# Shaping a minibinder against a DUF1871 family protein

The binder covers a patch of loops and neighboring helices on a DUF1871 family protein from Clostridiaceae, where aromatic and aliphatic side chains lie among charged ones. All structures and binding outcomes here come from computation, not experiment.

Target sequence: MREILDFNTVKKHIDEWDPIDLLAFCPNDEYDGESRMIVDSFHKENDLGKLIYNIFRESFGESTFRKSLEECNQVAQKIMKSIKDLKYKIR

Starting minibinder, 92 residues: EEEIDIFNFANPAIRRRFRKAFRSLLSDGESVEEAKEELSERFRDVLLKKMEPGPDPKENERIIRKYMDQFEDFVEDLLEEVEEELEEEEEQ

Modelled complex:
């Protein structure tokens, strides 16, 4: 069975978001750990926005990760839309 | 004198990422001084985005120098670990 969230899709959206401004230093894999944790921890009962919020707060701490839950919800919506578009086949 | 929201250099996740960046530059053949300069320029770019510089260039320069000094101290703290790690890898 494949993962519920496609890792490359999650990674694309997280890297584009760059919430800690780390990609100026090591652009290709700076958030891969967090993106993997998102994919591995997500299931149908989770709120993806809250999951993203909690993972980044745990990884970087509240003094470093300053984005709001609302901003994380917006990122989650973009991810879910991309996943939905990827998974649905019409017909 | 306001604190700019920038990296917490005591945070292990932040330290690990900067250590990785430093090692990558050294492994690509840059000298210690070249690698430090490259990281400092990248840090300066991030700092400028976060501080939103004002109209007074002398005040902007003072603020920039304050944070650049903190970053340079942080890089010196990492240097011993990074050089030791690279020397051990070369022996293998």
């Amino acid at each position: 069975m494949r993962e519920i969230l496609d890792f490359n899709t999650v990674k694309k959206h997280i890297d584009e978001w760059d919430p800690i401004d780390l990609l100026a230093f090591c652009p290709n894999d700076e958030y891969d750990g967090e993106s993997r944790m998102i994919v591995d921890s997500f299931h149908k009962e989770n709120d993806l926005g809250k999951l993203i919020y909690n993972i980044f707060r745990e990884s970087f701490g509240e003094s470093t990760f300053r984005k709001s839950l609302e901003e994380c919800n917006q990122v989650a919506q973009k991810i879910m839309k991309s996943i939905k578009d990827l998974k649905y086949k019409i017909r | 004198e306001e604190e700019i929201d920038i990296f917490n250099f005591a945070n292990p996740a932040i330290r690990r990422r900067f250590r990785k960046a430093f090692r990558s530059l050294l492994s690509d053949g840059e000298s210690v001084e070249e690698a430090k300069e490259e990281l400092s320029e990248r840090f300066r770019d991030v700092l400028l985005k976060k501080m939103e510089p004002g109209p007074d260039p002398k005040e902007n320069e003072r603020i920039i120098r304050k944070y650049m000094d903190q970053f340079e101290d942080f890089v010196e703290d990492l240097l011993e670990e990074v050089e030791e790690e690279l020397e051990e890898e070369e022996e293998q």

Each design is made from, and compared with, the reference, meaning the best design so far. The first reference is the starting binder, which cannot be placed reliably on the target, so its contacts are unknown.

## 1. Lys58→Gln

What happens when Lys58→Gln removes a positive charge from the binder's third helix?

Prediction: Predicted affinity is about the same, and the reference stays. The binder's placement remains uncertain.

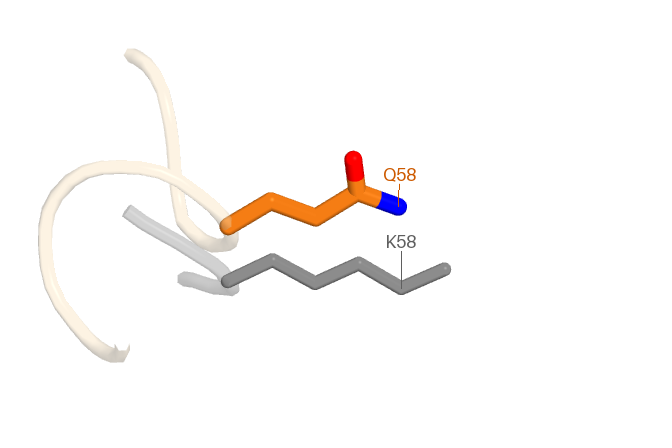
Lys58→Gln, with the old side chain gray and the new one orange; target residues, blue in other close-ups, are too distant to appear. Dashes in these pictures mark polar contacts in a single prediction; a bond that most other predictions lack is treated as absent in the text.

## 2. Asp5→His

Does Asp5→His, exchanging an acid for an imidazole ring in the binder's opening loop, make a difference?

Prediction: The predicted effect is neutral, and the substitution is left behind. No dependable pose emerges.

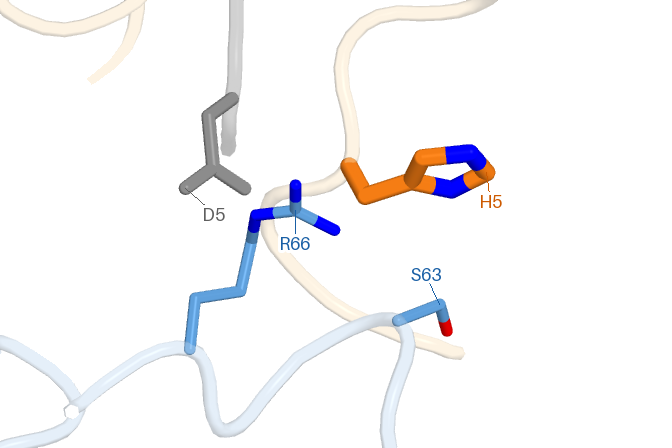
Asp5→His, with target Ser63 and Arg66.

## 3. Ile14→Thr

How does the binder respond to Ile14→Thr, a smaller, more polar side chain in its first helix?

Prediction: It is predicted to bind worse. Lost hydrophobic surface could be responsible, but there are no trustworthy contacts to check.

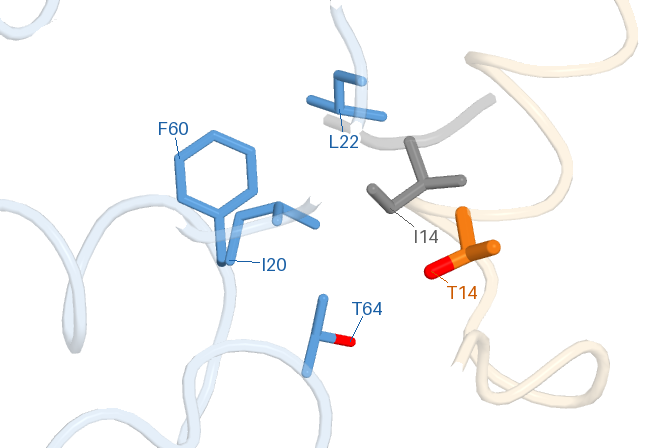
Ile14→Thr, with target Ile20, Leu22, Phe60 and Thr64.

## 4. Arg17→Trp

What follows when Arg17→Trp trades a flexible cation in the first helix for a bulky aromatic?

Prediction: Predicted affinity is lower. The charge may matter, though the unresolved pose leaves this a guess.

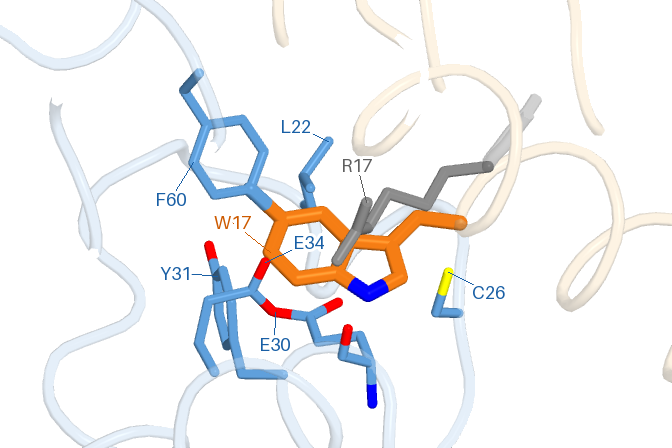
Arg17→Trp, with target Leu22, Glu30, Glu34 and Phe60.

## 5. Arg42→Tyr

What does Arg42→Tyr, another exchange of charge for a ring, do in the binder's second helix?

Prediction: This design is a poorer predicted binder, with no settled interface to explain why.

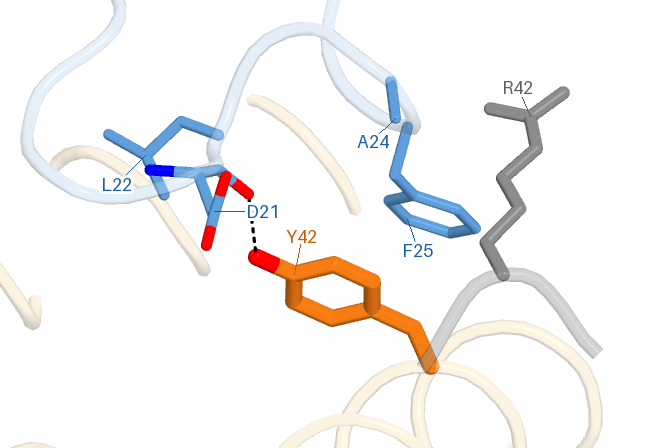
Arg42→Tyr, with target Asp21, Leu22, Ala24 and Phe25.

## 6. Asn11→Gly, Arg42→Gln and Lys50→Leu

What if Asn11→Gly loosens the opening loop while Arg42→Gln and Lys50→Leu remove charges from the second helix?

Prediction: Together they bring a predicted loss. The pose is still uncertain, and no single substitution can be blamed.

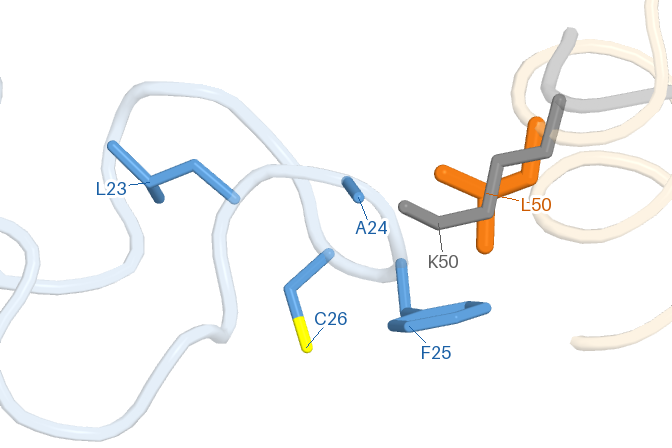
Lys50→Leu, with the old binder laid onto the new pose beside target Leu23, Ala24, Phe25 and Cys26.

## 7. Ile14→Val, Arg42→Lys and Val46→Tyr

How does Ile14→Val in the first helix combine with Arg42→Lys and Val46→Tyr in the second?

Prediction: Predicted affinity hardly moves, so the reference stands, although this design can be placed. Its Lys42 hydrogen-bonds to the backbone of target Ala24 and rests against Phe25. Binder Tyr46 lies against target Asp21 and Phe25, while Val14 grazes target Thr64. A defined pose evidently need not bring a predicted gain.

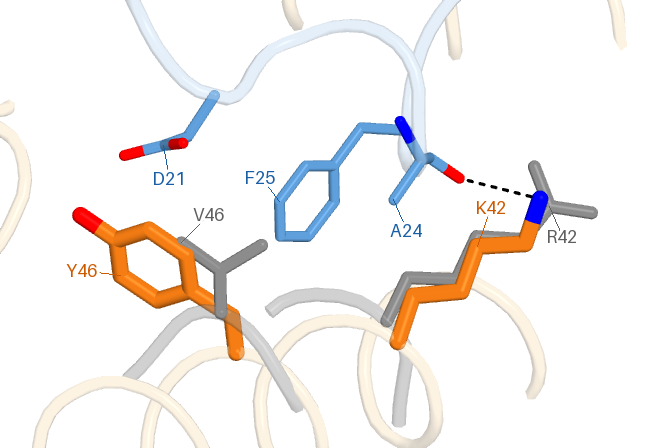
Val46→Tyr and Arg42→Lys, with target Asp21, Ala24 and Phe25.

## 8. Asn11→Ala

What comes of Asn11→Ala, which trims a polar loop side chain to a methyl group?

Prediction: The design is predicted to bind about as well and is not kept. Ala11 only brushes target Phe60 and Thr64, probably too lightly to add much.

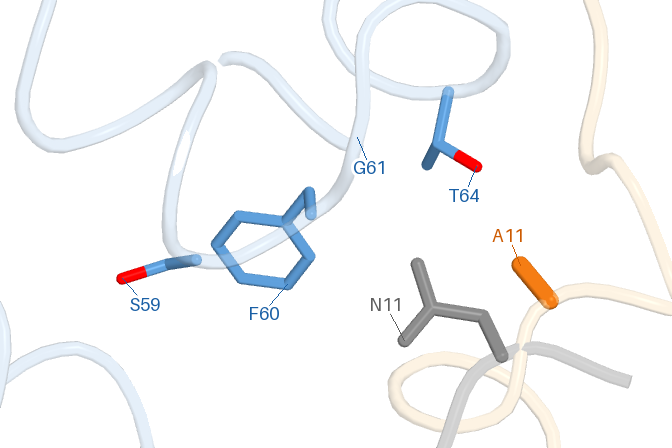
Asn11→Ala, with target Ser59, Phe60, Gly61 and Thr64.

## 9. Asp5→Glu, Phe7→Glu and Arg42→Trp

What happens when the loop takes Asp5→Glu and Phe7→Glu, and the second helix takes Arg42→Trp?

Prediction: The predicted effect is negative. The binder becomes more acidic, but without a credible pose the cause stays open.

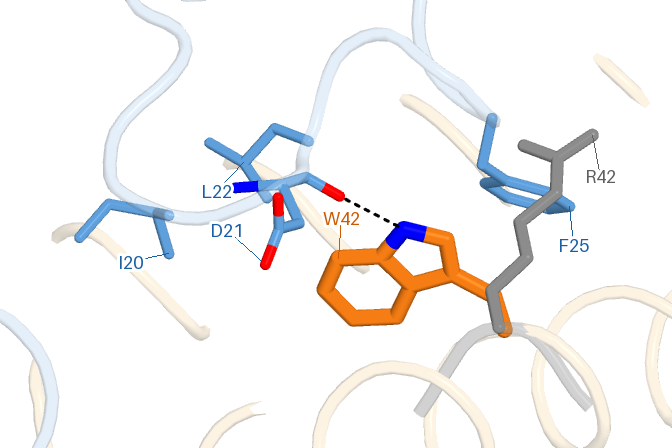
Arg42→Trp, with the old binder laid onto the new pose beside target Ile20, Asp21, Leu22 and Phe25.

## 10. Phe7→Met

Does it matter if Phe7→Met replaces a ring in the loop with a flexible hydrophobic chain?

Prediction: There is little predicted change, and the placement is unresolved. The starting binder is still the reference.

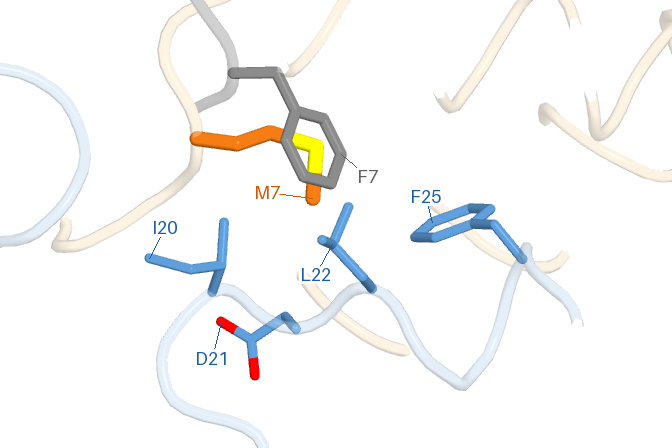
Phe7→Met, with target Ile20, Asp21, Leu22 and Phe25.

## 11. Leu39→Tyr

What does Leu39→Tyr do by putting a hydroxyl-bearing ring in the second helix?

Prediction: Predicted affinity is far higher, and this design becomes the reference. The binder now has a defined pose, with Tyr39 packing against target Phe25 and hydrogen-bonding to its backbone. Tyrosine probably suits this target loop because it offers both a nonpolar face and a polar tip, whereas leucine's side chain cannot hydrogen-bond.

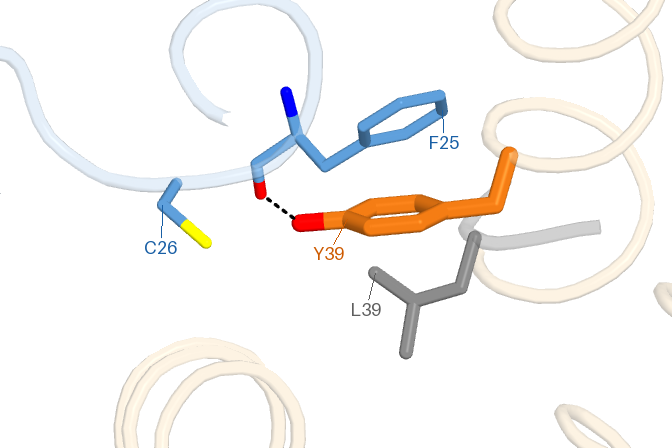
Leu39→Tyr, with target Phe25 and Cys26.

## 12. Asn11→Gln

In the new reference, the binder's loop residue Asn11 hydrogen-bonds to target Thr64 and the backbone of Phe60. What if Asn11→Gln lengthens it?

Prediction: Predicted affinity stays level, and asparagine is retained. Gln11 bonds to target Ser63 instead, which may offset the loss of the old partners.

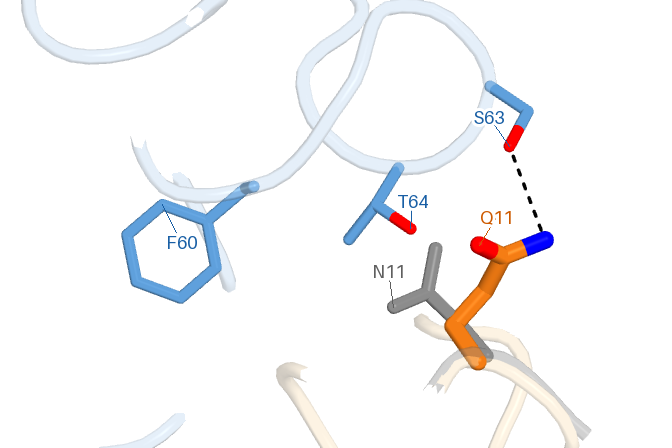
Asn11→Gln, with target Phe60, Ser63 and Thr64.

## 13. Asn8→Asp, Lys20→Arg and Arg42→Asn

Binder Asn8 in the loop and Lys20 in the first helix make no lasting target contact. Arg42 in the second helix bonds to the backbone of target Ala24 and leans on Phe25. How do Asn8→Asp, Lys20→Arg and Arg42→Asn fare together?

Prediction: The design is a better predicted binder, and all three are carried forward. Arg20 forms salt bridges with target Asp29 and Glu30, Asn42 preserves the old contacts, and Asp8 remains unengaged. Binder Phe18 also comes to rest on target Leu22. Arginine's broad charged group plausibly suits the neighboring acids, but its contribution is not isolated.

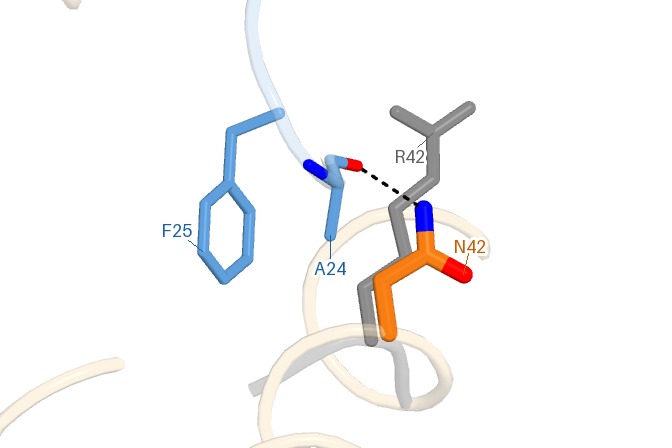
Arg42→Asn, with target Ala24 and Phe25.

## 14. Phe7→Met, Ala13→Val and Lys50→Ile

The binder's loop residue Phe7 lies against target Asp21 and Phe25, and Ala13 in the first helix meets target Phe60. Lys50 in the second helix packs against target Asp21 and forms a salt bridge with it, while sitting near the like charge of target Lys67. What follows from Phe7→Met, Ala13→Val and Lys50→Ile?

Prediction: The predicted loss is large. Met7 contacts target Leu22 and Phe25, and Val13 still meets Phe60, but Ile50 scarcely reaches Asp21. Binder Ile6 loses its backbone hydrogen bond to target Arg66, against which binder Asp5 now packs, and binder Arg17 leaves target Leu22. The missing salt bridge is a plausible cause. Phe7→Met alone was neutral, but in a different reference, so it may share responsibility.

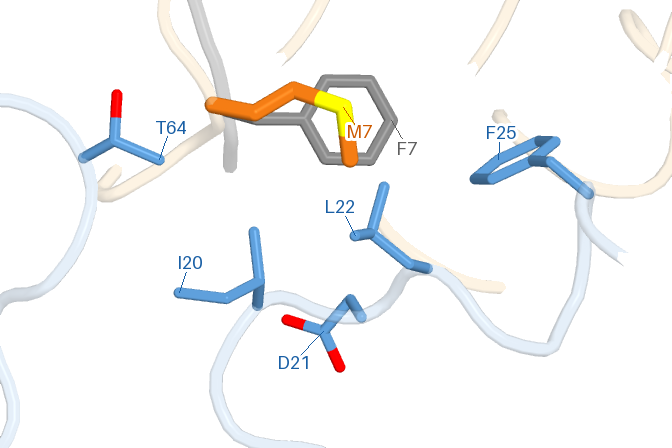
Phe7→Met, with target Asp21, Leu22 and Phe25.

## 15. Ile6→Asp, Arg17→Asn and Phe43→Leu

Binder Ile6 in the loop touches target Asp21 and bonds through its backbone to Arg66. Arg17 in the first helix lies against target Leu22, Glu30 and Phe60, bonds to the Glu30 backbone, and forms salt bridges with Glu30 and Glu34. Phe43 in the second helix meets target Phe25. What do Ile6→Asp, Arg17→Asn and Phe43→Leu do?

Prediction: The design is predicted to bind far worse and can no longer be placed reliably. Asparagine lacks arginine's reach and charge, Asp6 may repel target Asp21, and leucine offers no aromatic ring. Any of these could contribute.

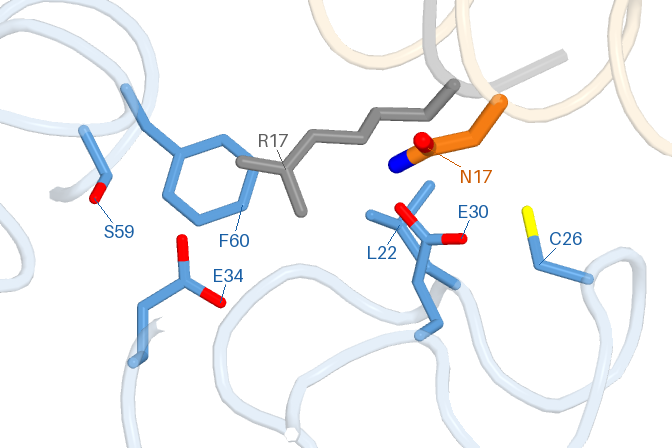
Arg17→Asn, with the variant laid onto the earlier pose beside target Leu22, Glu30, Glu34 and Phe60.

## 16. Asn11→Tyr

In this reference, binder Asn11 hydrogen-bonds to target Thr64. How does the loop take Asn11→Tyr?

Prediction: Predicted affinity is lower, so the reference holds. Tyr11 rests against target Ser63 and Thr64 without a hydrogen bond. Since glutamine, and earlier alanine, made little difference, the ring's bulk may matter more than the lost bond.

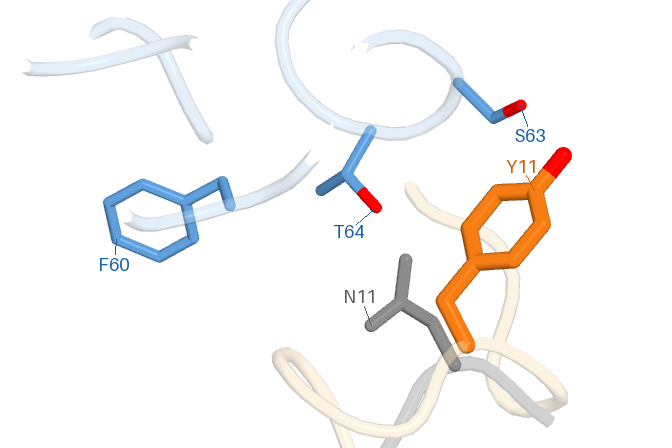
Asn11→Tyr, with target Phe60, Ser63 and Thr64.

## 17. Phe71→Glu

Phe71 in the binder's third helix packs against target Phe25. What happens when Phe71→Glu puts an acid there?

Prediction: The predicted effect is positive, and the substitution is kept. Glu71 has no persistent target contact, binder Phe18 leaves target Leu22, and binder Lys50 is no longer near target Lys67. A shift that eases this repulsion might help, but the contacts do not clearly explain the gain.

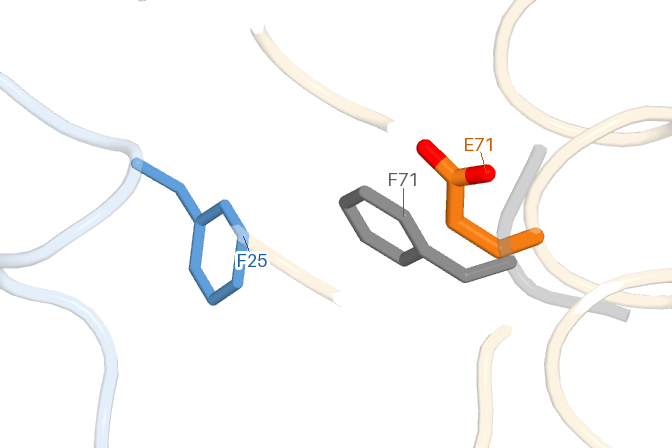
Phe71→Glu, with target Phe25.

## What does this target want from a binder?

Design 17 is the best overall and a far better predicted binder than the start. It carries Asn8→Asp, Lys20→Arg, Leu39→Tyr, Arg42→Asn and Phe71→Glu.

Final sequence: EEEIDIFDFANPAIRRRFRRAFRSLLSDGESVEEAKEEYSENFRDVLLKKMEPGPDPKENERIIRKYMDQEEDFVEDLLEEVEEELEEEEEQ

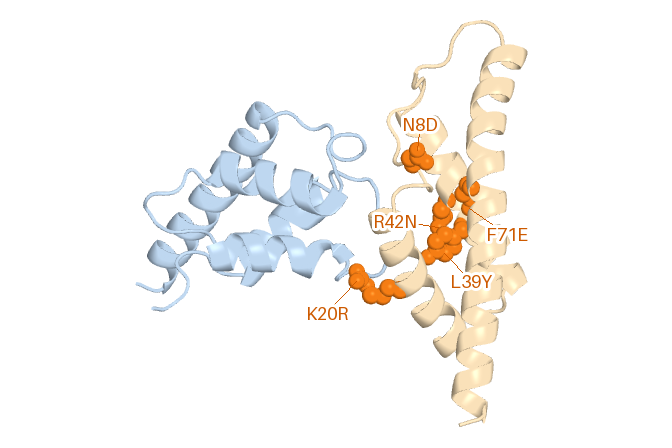
The final complex, with the target pale blue, the binder pale orange and the side chains that differ from the start as orange spheres.

The predictions favor surrounding target Phe25 with aromatic and aliphatic side chains, here binder Phe18, Tyr39, Phe43 and Val46, while Tyr39 and Asn42 hydrogen-bond to that target loop's backbone. Tyrosine at position 39 has the clearest individual support. Nonpolar packing continues with binder Phe7 on target Ile20, Leu22 and Phe25, and with binder Ala13, Ile14 and Ala21 on target Phe60, Thr64 and Cys26, respectively.

Around this core, they favor complementary charges: binder Arg17 with target Glu30 and Glu34, Arg20 with target Glu30, Lys50 with target Asp21, and Asp5 with target Arg66. A compact amide at binder position 11 suits target Thr64 and the Phe60 backbone.

The predictions argue against the aromatic residues tried at binder positions 11, 17 and 42, threonine at 14, and combinations that strip the salt bridges from positions 17 or 50. Nor is every hydrophobic contact worth keeping: at position 71, they prefer glutamate to another ring against target Phe25.